# Reshaping a minibinder for a DUF1905 protein

The target was a DUF1905 domain-containing protein from Propionibacteriaceae.

Target sequence: MSIHLSAVIAPFGPAGCIELTEDQAASLSTAKQPPVVVTIGGRTARLRISRMSGSPCVFLSKASRAALGVEIGDEVEATVVLDEEERVIIPPRPIQERLDADPALRAAWEKLSYSHQREWAMAVDDAKKDETKQRRVDQMARKLLGSVSG

Starting binder sequence: MKEKLEKNVLELFEILFDKFGEENKEEILKKYEENKKEVDEVDDPSEEEAEKIEKEIFEKVKKEMGKENELLKEILEDFGEEYFEERKKLRQ

Co-folded model of the target and the binder:
């Protein structure tokens, strides 16, 4: 299932927005916030439909707009399809090394939601110093291994 | 300095949305609208006043986003230290 639409990318605070009709969103999925792949001008981004504005919309961060080669105010031809591929986090190297060394930690990591995995990955990647990266991996391990026994 | 404050607040929230928007979309967008109303009411701030206002806005967002999420609070603290240090360098 795919949607082809012409839209003007509207401003929504710090974000851009591609609005869909209810029929368009329903044609892709009955889920409230389905993951989608958006294609504009041969470029793609993996995004999500949201209903925060009251209508189904794909919100575009500044990074997403750059990846798609678009700006707020542009009139675009967009293709929107349901993203049926599992979204996974590739652990940053400091996390990956710890998971490889500790099977219990790996099991706990794999039980985390995508959002929690992304949060830990970002915490480690955002740190500039290796010392801080290691401290955040230690923090992750303490928190996750504290919950494994339960 | 009002136009610069508006631009800096928008930039702050663009970065917050890029980094944290997947999990915090509604809160970030709501906070932007609330703080935009406050910024609209500011009349011709000095450079020092504009920086103070942006810092206060960030502190409110940090408090709200981090109130039940210790890791996010720590990330936001580190982000804020770097972000506003860069603002200070541009001021000098």
């Amino acid at each position: 299932m795919s949607i082809h639409l012409s839209a003007v990318i509207a401003p929504f605070g710090p974000a851009g927005c591609i609005e869909l009709t209810e029929d368009q969103a329903a044609s892709l999925s009955t889920a409230k916030q389905p993951p989608v792949v958006v294609t504009i001008g041969g470029r793609t981004a993996r995004l999500r439909i949201s209903r925060m504005s009251g209508s189904p919309c794909v919100f575009l961060s500044k990074a997403s707009r750059a990846a798609l080669g678009v700006e707020i105010g542009d009139e675009v031809e967009a293709t929107v399809v349901l993203d049926e591929e599992e979204r996974v986090i590739i652990p940053p190297r400091p996390i990956q090394e710890r998971l490889d060394a500790d099977p219990a930690l790996r099991a706990a990591w794999e039980k985390l939601s995508y959002s929690h995995q992304r949060e830990w990955a970002m915490a480690v990647d955002d740190a500039k110093k290796d010392e801080t990266k290691q401290r955040r991996v230690d923090q992750m391990a303490r928190k996750l291994l504290g919950s494994v026994s339960g | 300095m009002k136009e610069k404050l508006e631009k800096n607040v928008l930039e702050l929230f663009e970065i917050l949305f890029d980094k944290f928007g997947e999990e915090n979309k509604e809160e970030i967008l709501k906070k932007y609208e609330e703080n935009k109303k406050e910024v609209d009411e500011v009349d011709d701030p000095s450079e020092e006043e504009a920086e103070k206002i942006e810092k206060e806005i960030f502190e409110k967002v940090k408090k709200e986003m981090g109130k039940e999420n210790e890791l996010l609070k720590e990330i936001l603290e580190d982000f804020g230290e770097e972000y506003f240090e860069e603002r200070k360098k541009l001021r000098q």

Every structure and every effect on binding described here was predicted by computation, not measured.

## 1. Lys25→Gln

Lys25→Gln, in the binder's second helix, was predicted to boost binding. Lysine had rested against target Ser50 and Phe59, whereas glutamine kept only the Phe59 contact. Binder Lys19 also lost its packing against target Met122, so added contact did not explain the gain. Removing a positive charge near target Arg48 may have helped. This variant became the working design.

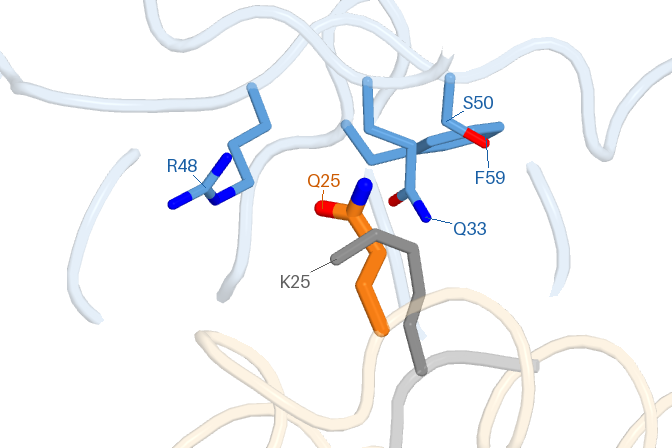
Lys25→Gln, with the old side chain in gray, the new one in orange, and target Gln33, Arg48, Ser50 and Phe59 in blue. The close-ups each come from a single predicted structure, whose polar contacts are dashed; some don't hold up in repeat predictions, and the text doesn't count them.

## 2. Phe17→Thr/Gln25→Leu/Leu71→Met

Phe17→Thr/Gln25→Leu/Leu71→Met came out behind the working design in the prediction. In the binder's first helix, Phe17 had lain against target Ala15 and Ser61, while threonine only grazed Pro14 and Ser61. Leu25 preserved the contact with target Phe59. In the fourth helix, Met71 still met target Trp120 but gave up Glu119 and Ala123, although binder Ile75 picked up Glu119. Thinner packing at 17 or 71 was a plausible cause, but no replacement could be singled out, and none was kept.

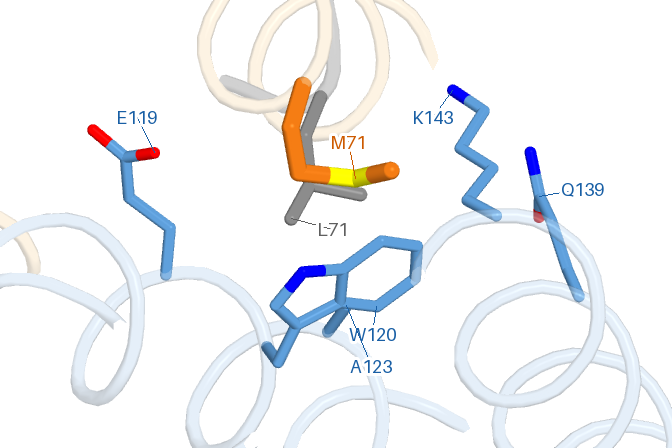
Leu71→Met beside target Glu119, Trp120 and Ala123.

## 3. Phe17→Asp

On its own, Phe17→Asp was predicted to be neutral. Aspartate stayed against target Ser61 but no longer reached Ala15, and binder Glu26 gained a hydrogen bond to target Gln33. That a small charged residue could stand in for phenylalanine suggested that the aromatic ring offered little net benefit here. The working design was unchanged.

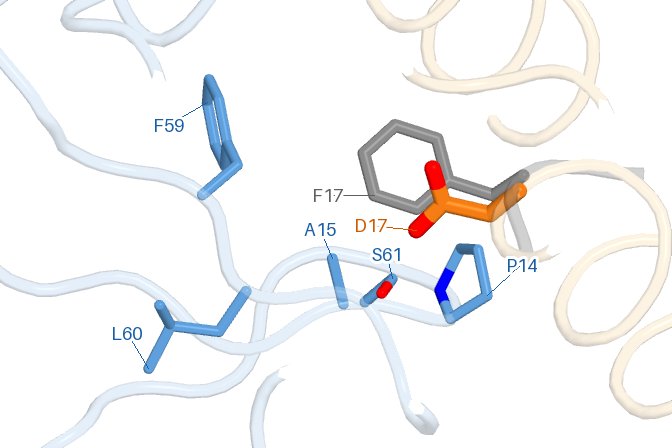
Phe17→Asp with target Pro14, Ala15, Phe59 and Ser61.

## 4. Leu29→Ala

The second-helix replacement Leu29→Ala was computed to be unfavorable. Leucine had nestled into a hydrophobic patch formed by target Phe12, Pro14, Met52 and Phe59, of which alanine reached only Phe12. Elsewhere, binder Phe17 picked up target Pro14 and Phe59, and binder Glu22 formed a salt bridge with target Arg48. These gains apparently could not make up for the nonpolar surface that leucine had covered, and Leu29 stayed.

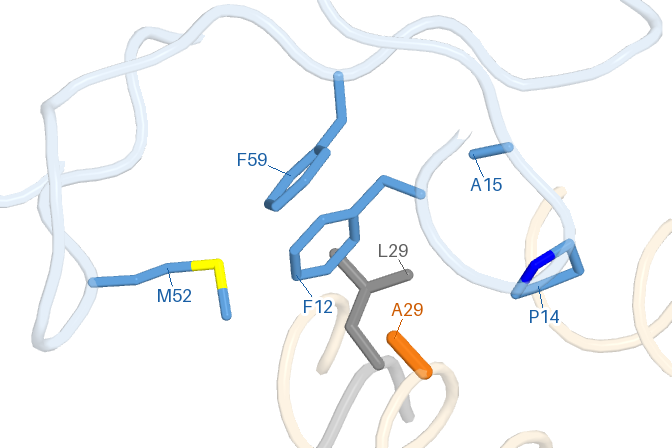
Leu29→Ala among target Phe12, Pro14, Met52 and Phe59.

## 5. Phe13→Gly

Phe13→Gly, in the first helix, was predicted to diminish binding. The phenylalanine had leaned on target Pro14, which glycine hardly reached. Aromatic side chains pair well with proline rings, and glycine also tends to destabilize helices, so either lost packing or a looser helix could have been responsible. The working design kept Phe13.

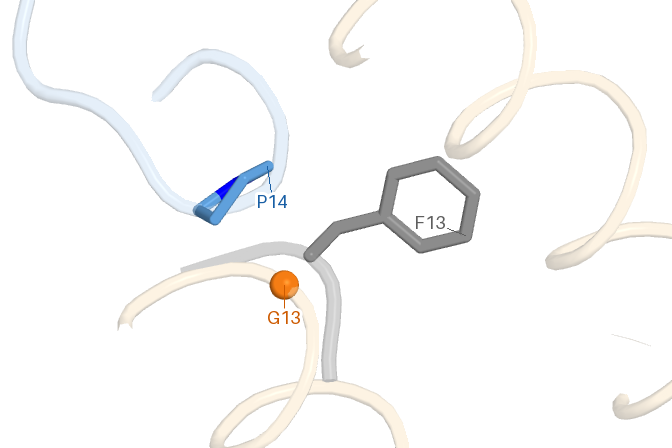
Phe13→Gly next to target Pro14.

## 6. Asp18→His

With Asp18→His, the binder came out behind in the prediction. From the first helix, aspartate had formed hydrogen bonds to target Ser61 and the backbone of Ala63. Histidine remained against Ala63 but made neither bond. A short carboxylate is well suited to accepting hydrogen bonds at the start of a helix, where these target residues sat, and the bulkier ring probably could not match that geometry. The replacement was dropped.

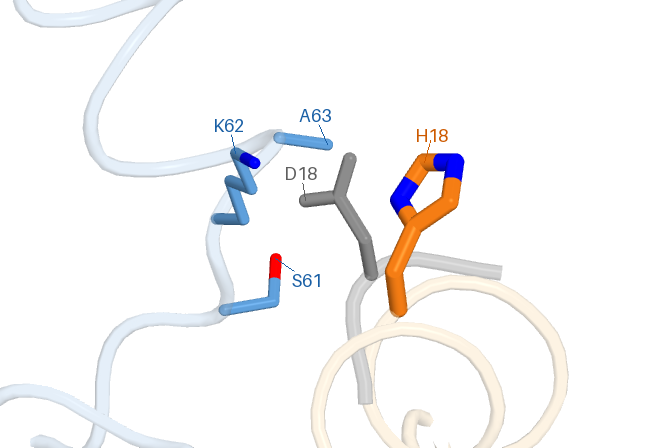
Asp18→His facing target Ser61, Lys62 and Ala63.

## 7. Glu26→Trp/Tyr32→Gln/Asn69→Lys

The combination Glu26→Trp/Tyr32→Gln/Asn69→Lys was predicted to be strongly deleterious. In the second helix, Trp26 still touched target Met52 but lost glutamate's hydrogen bond and packing with Ser50. Gln32 met target Gly13 and Pro14, as tyrosine had. In a binder loop, Asn69 had hydrogen-bonded to target Glu119, which lysine merely brushed despite its opposite charge.

New contacts appeared elsewhere, including a salt bridge from binder Glu22 to target Arg87 and a hydrogen bond from binder Gln25 to target Ser50. The lost hydrogen bonds may have mattered more, but the trial could not divide the cost among the replacements. All were discarded.

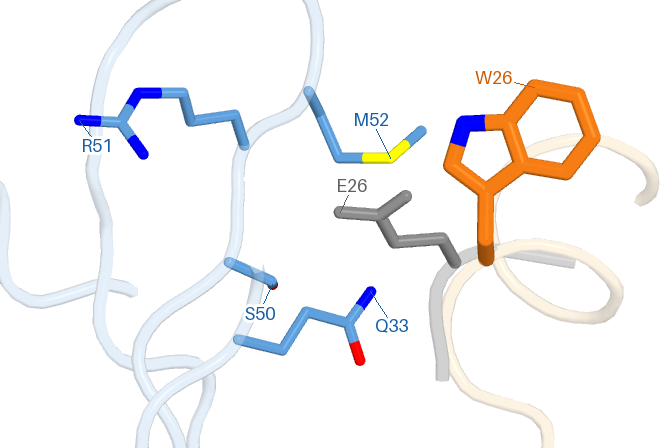
Glu26→Trp near target Gln33, Ser50, Arg51 and Met52.

## 8. Ile75→Asn

Ile75→Asn, in the fourth helix, left predicted binding about the same. Isoleucine had contacted target Ala123 and Asp126. Asparagine kept Ala123 and added a hydrogen bond to the backbone of target Glu119. Meanwhile, binder Glu74 gained a salt bridge with target Lys143, and binder Glu23 lost its hydrogen bond to target Ser115. Gains and losses seemed to cancel, and the working design retained Ile75.

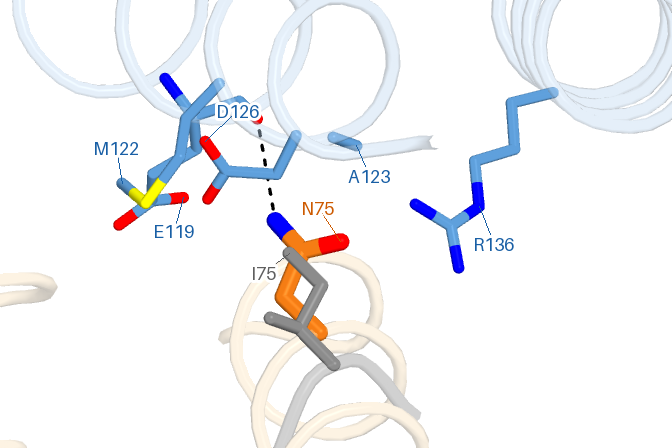
Ile75→Asn alongside target Glu119, Met122, Ala123 and Asp126.

## 9. Gln25→Tyr

Gln25→Tyr was computed to be unfavorable. Where glutamine had touched only target Phe59, tyrosine spread across Gln33, Arg48 and Ser50 as well, and binder Glu26 gained a hydrogen bond to target Gln33. The wider footprint did not explain the result. One possibility was that the ring covered polar target groups without replacing their hydrogen bonds to water. Gln25 remained in place.

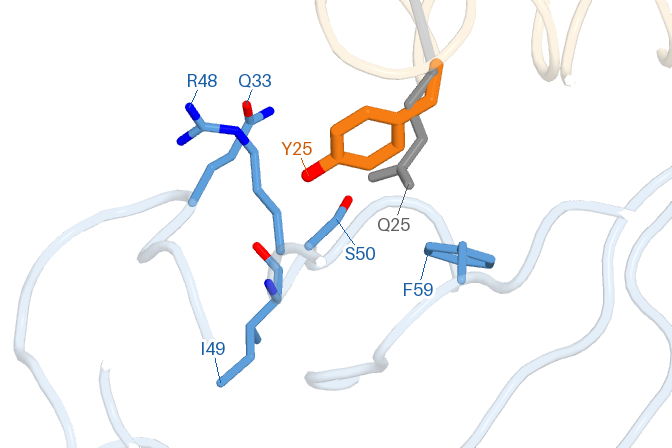
Gln25→Tyr with target Gln33, Arg48, Ser50 and Phe59.

## 10. Glu14→Met

The first-helix replacement Glu14→Met was predicted to diminish binding. Both side chains lay against target Pro14, so the direct comparison offered no clear cause. Glu14 had, however, formed a salt bridge with target Lys62 in the starting model, and target Arg65 was nearby. A negative charge may have suited this basic neighborhood even without a steady pairing. Glutamate was kept.

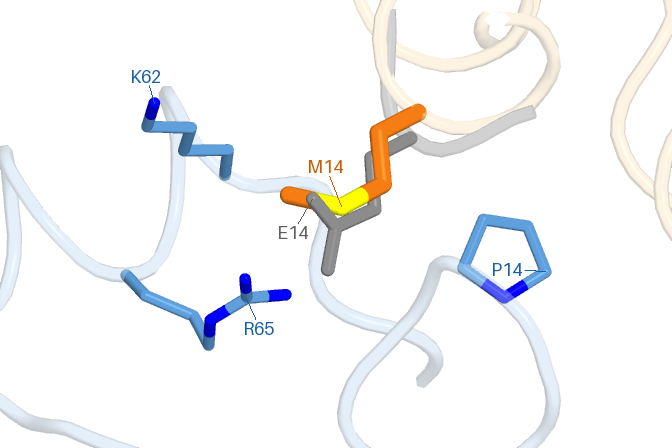
Glu14→Met beside target Pro14, Lys62 and Arg65.

## 11. Gln25→Pro

Gln25→Pro came out level with the working design in the prediction. Proline contacted target Ser50 as well as Phe59, and the preceding binder loop changed partners. Its Glu22 left target Tyr114 and its packing against Arg118 for Leu47 and Ser64, while its Glu23 formed a salt bridge with target Arg48. Proline is often tolerated near the beginning of a helix, which may explain why it carried no evident cost here. It was not adopted.

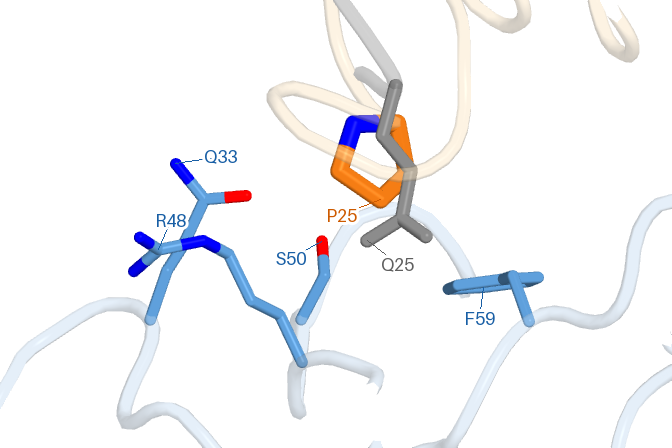
Gln25→Pro near target Gln33, Arg48, Ser50 and Phe59.

## 12. Phe17→Leu

Phe17→Leu was predicted to be beneficial. Leucine met the same target residues as phenylalanine, Ala15 and Ser61, so the partners alone did not account for the difference. It may have fitted this spot more comfortably than a rigid ring while preserving the nonpolar contact with Ala15 that aspartate had lacked. Leucine is also a good helix former. Leu17 joined Gln25 in the working design.

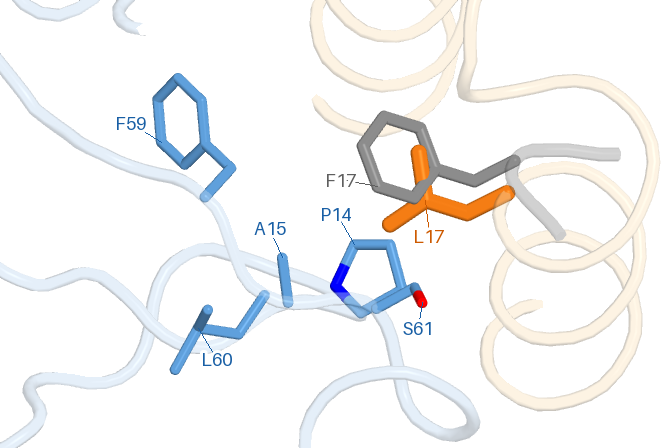
Phe17→Leu beside target Pro14, Ala15, Phe59 and Ser61.

## 13. Leu71→Ile

Leu71→Ile made essentially no difference to computed binding. Isoleucine held on to target Glu119 and Trp120 but lost leucine's contact with Ala123. The two side chains have the same size and differ in branching, so this site seemed to accept either shape of hydrocarbon. The working design kept leucine.

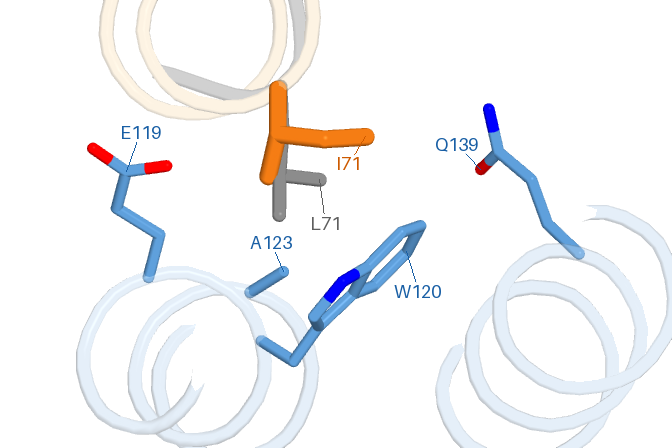
Leu71→Ile with target Glu119, Trp120, Ala123 and Gln139.

## 14. Leu29→Tyr

Leu29→Tyr came out far behind in the prediction. Tyrosine still reached target Phe12, Pro14 and Met52, but not Phe59. The losses spread to its neighbors: binder Leu17 came away from target Ala15 and Ser61, and binder Glu26 lost its packing against target Ser50. The longer, hydroxyl-tipped side chain was probably a poor fit for the patch and propped the nearby interface apart. It was rejected.

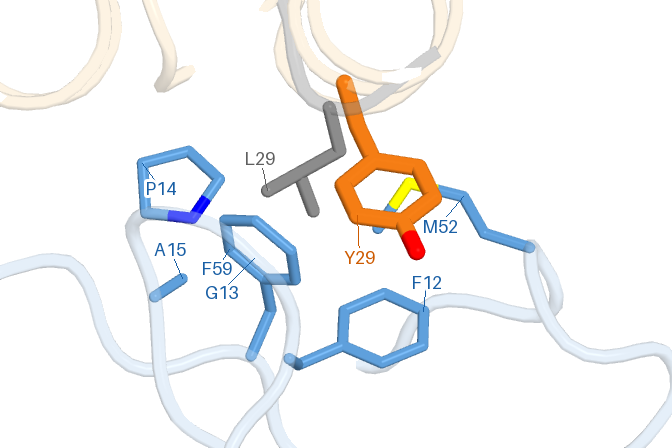
Leu29→Tyr among target Phe12, Pro14, Met52 and Phe59.

## 15. Leu29→Glu

At the same position, Leu29→Glu was computed to be highly unfavorable. Glutamate abandoned target Phe12, Pro14 and Phe59 and instead hydrogen-bonded to Ser50 and the backbone of Arg51 and Met52. The binder settled differently on the target. Its Leu10 slid from target Pro14 to Phe12 and Gly13, its Phe13 also left Pro14, and its Glu14 lost a salt bridge with target Lys62. The new hydrogen bonds were apparently a poor substitute for filling the hydrophobic patch, and Leu29 was again retained.

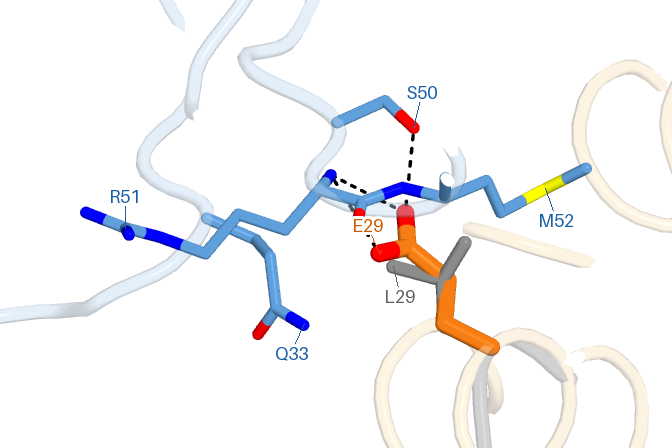
Leu29→Glu, with the old binder overlaid on the new pose, near target Gln33, Ser50, Arg51 and Met52.

## 16. Glu33→Phe/Glu74→Met/Glu86→Arg

Together, Glu33→Phe/Glu74→Met/Glu86→Arg were predicted to boost binding. In the second helix, Glu33 had touched target Phe12, and phenylalanine extended that contact to Gly13. In the fourth helix, Met74 lay against target Arg136, replacing a salt bridge with packing. Position 86 had no lasting contact with the target before or after. Binder Lys19 also regained target Met122, while binder Glu23 met target Tyr114 but came close to the similarly charged Glu119.

An aromatic ring at the edge of the hydrophobic patch was a plausible source of the gain, though so was the binder's less negative charge. No replacement was tested alone, and all three entered the working design.

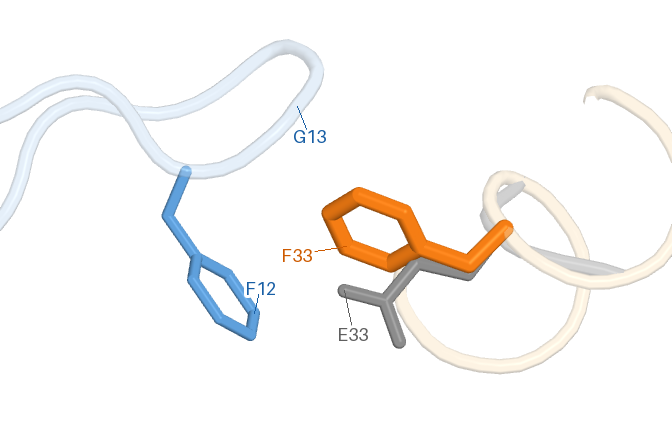
Glu33→Phe next to target Phe12 and Gly13.

## 17. Leu71→Ile

Repeated on the updated working design, Leu71→Ile was again predicted to be neutral. This time leucine and isoleucine had identical partners, target Glu119 and Trp120, supporting the idea that branching mattered little here. Leu71 stayed.

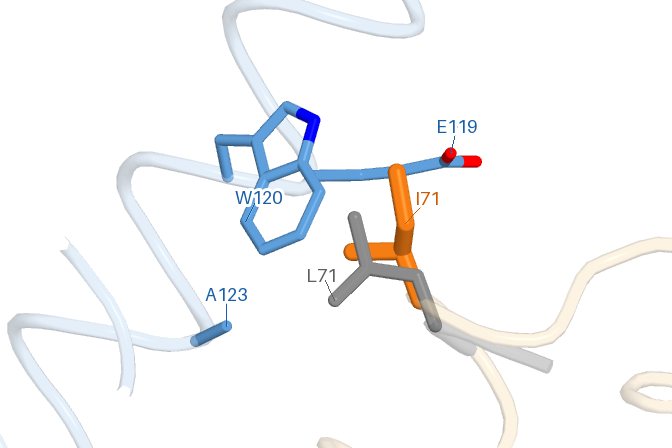
Leu71→Ile facing target Glu119, Trp120 and Ala123.

## 18. Met1→Ser

Met1→Ser came out about even in the prediction. Neither residue at the binder's amino terminus engaged the target in any sustained way, which probably left the replacement little means of affecting the interface. It was not carried forward.

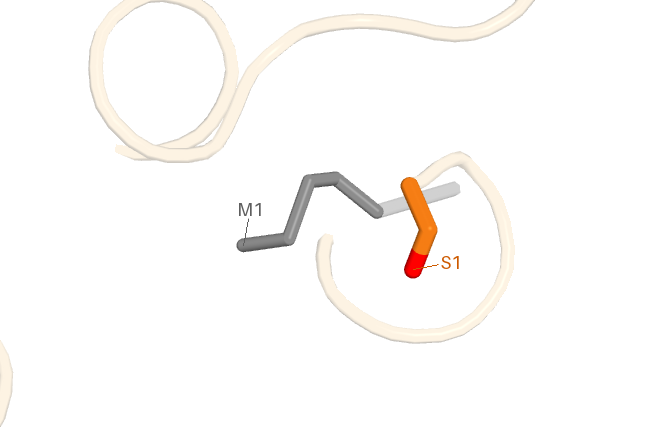
Met1→Ser, with no target residue near enough to be drawn.

## The final design

The best design overall was the one from trial 16, which came out far ahead of the starting binder in the prediction and had a confidently modelled interface. It carried Phe17→Leu/Lys25→Gln/Glu33→Phe/Glu74→Met/Glu86→Arg.

Final binder sequence: MKEKLEKNVLELFEILLDKFGEENQEEILKKYFENKKEVDEVDDPSEEEAEKIEKEIFEKVKKEMGKENELLKMILEDFGEEYFERRKKLRQ

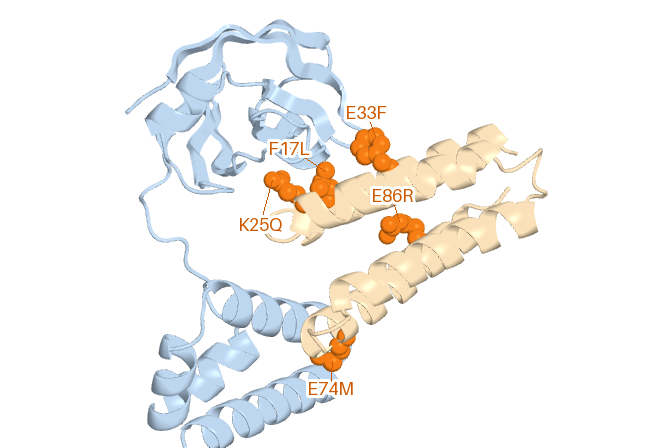
The whole final complex, with the target in pale blue, the binder in pale orange, and side chains that differ from the start as orange spheres.

## What this target wants from a binder

Above all, the predictions favored well-fitted nonpolar cover for target Phe12, Pro14, Met52 and Phe59. Binder Leu29 sat at the center, and the smaller, larger and charged alternatives all came out behind, tyrosine and glutamate by a wide margin. Binder Leu10, Phe13 and Tyr32 gathered around target Pro14, with phenylalanine preferred to glycine at 13. At binder position 17, leucine was favored over phenylalanine.

Beside that patch, the predictions favored acidic binder residues: Asp18 to hydrogen-bond with target Ser61 and the adjoining backbone, and Glu14 near target Lys62. Binder position 25 did best with a modest, uncharged residue, glutamine or proline, rather than lysine or tyrosine. The hydrogen-bonding binder residues Glu26 and Asn69 looked worth preserving, and Phe33, Met74 and Arg86 worth including, although the evidence for each set came only from combined replacements.

The fourth helix was more forgiving where it met target Glu119, Trp120 and Ala123, accepting leucine or isoleucine at binder position 71 and isoleucine or asparagine at 75. The predictions argued chiefly against disturbing the fit of Leu29, stripping away the ring at 13, giving up the acids at 14 and 18, and adding bulk at 25 simply to touch more of the target.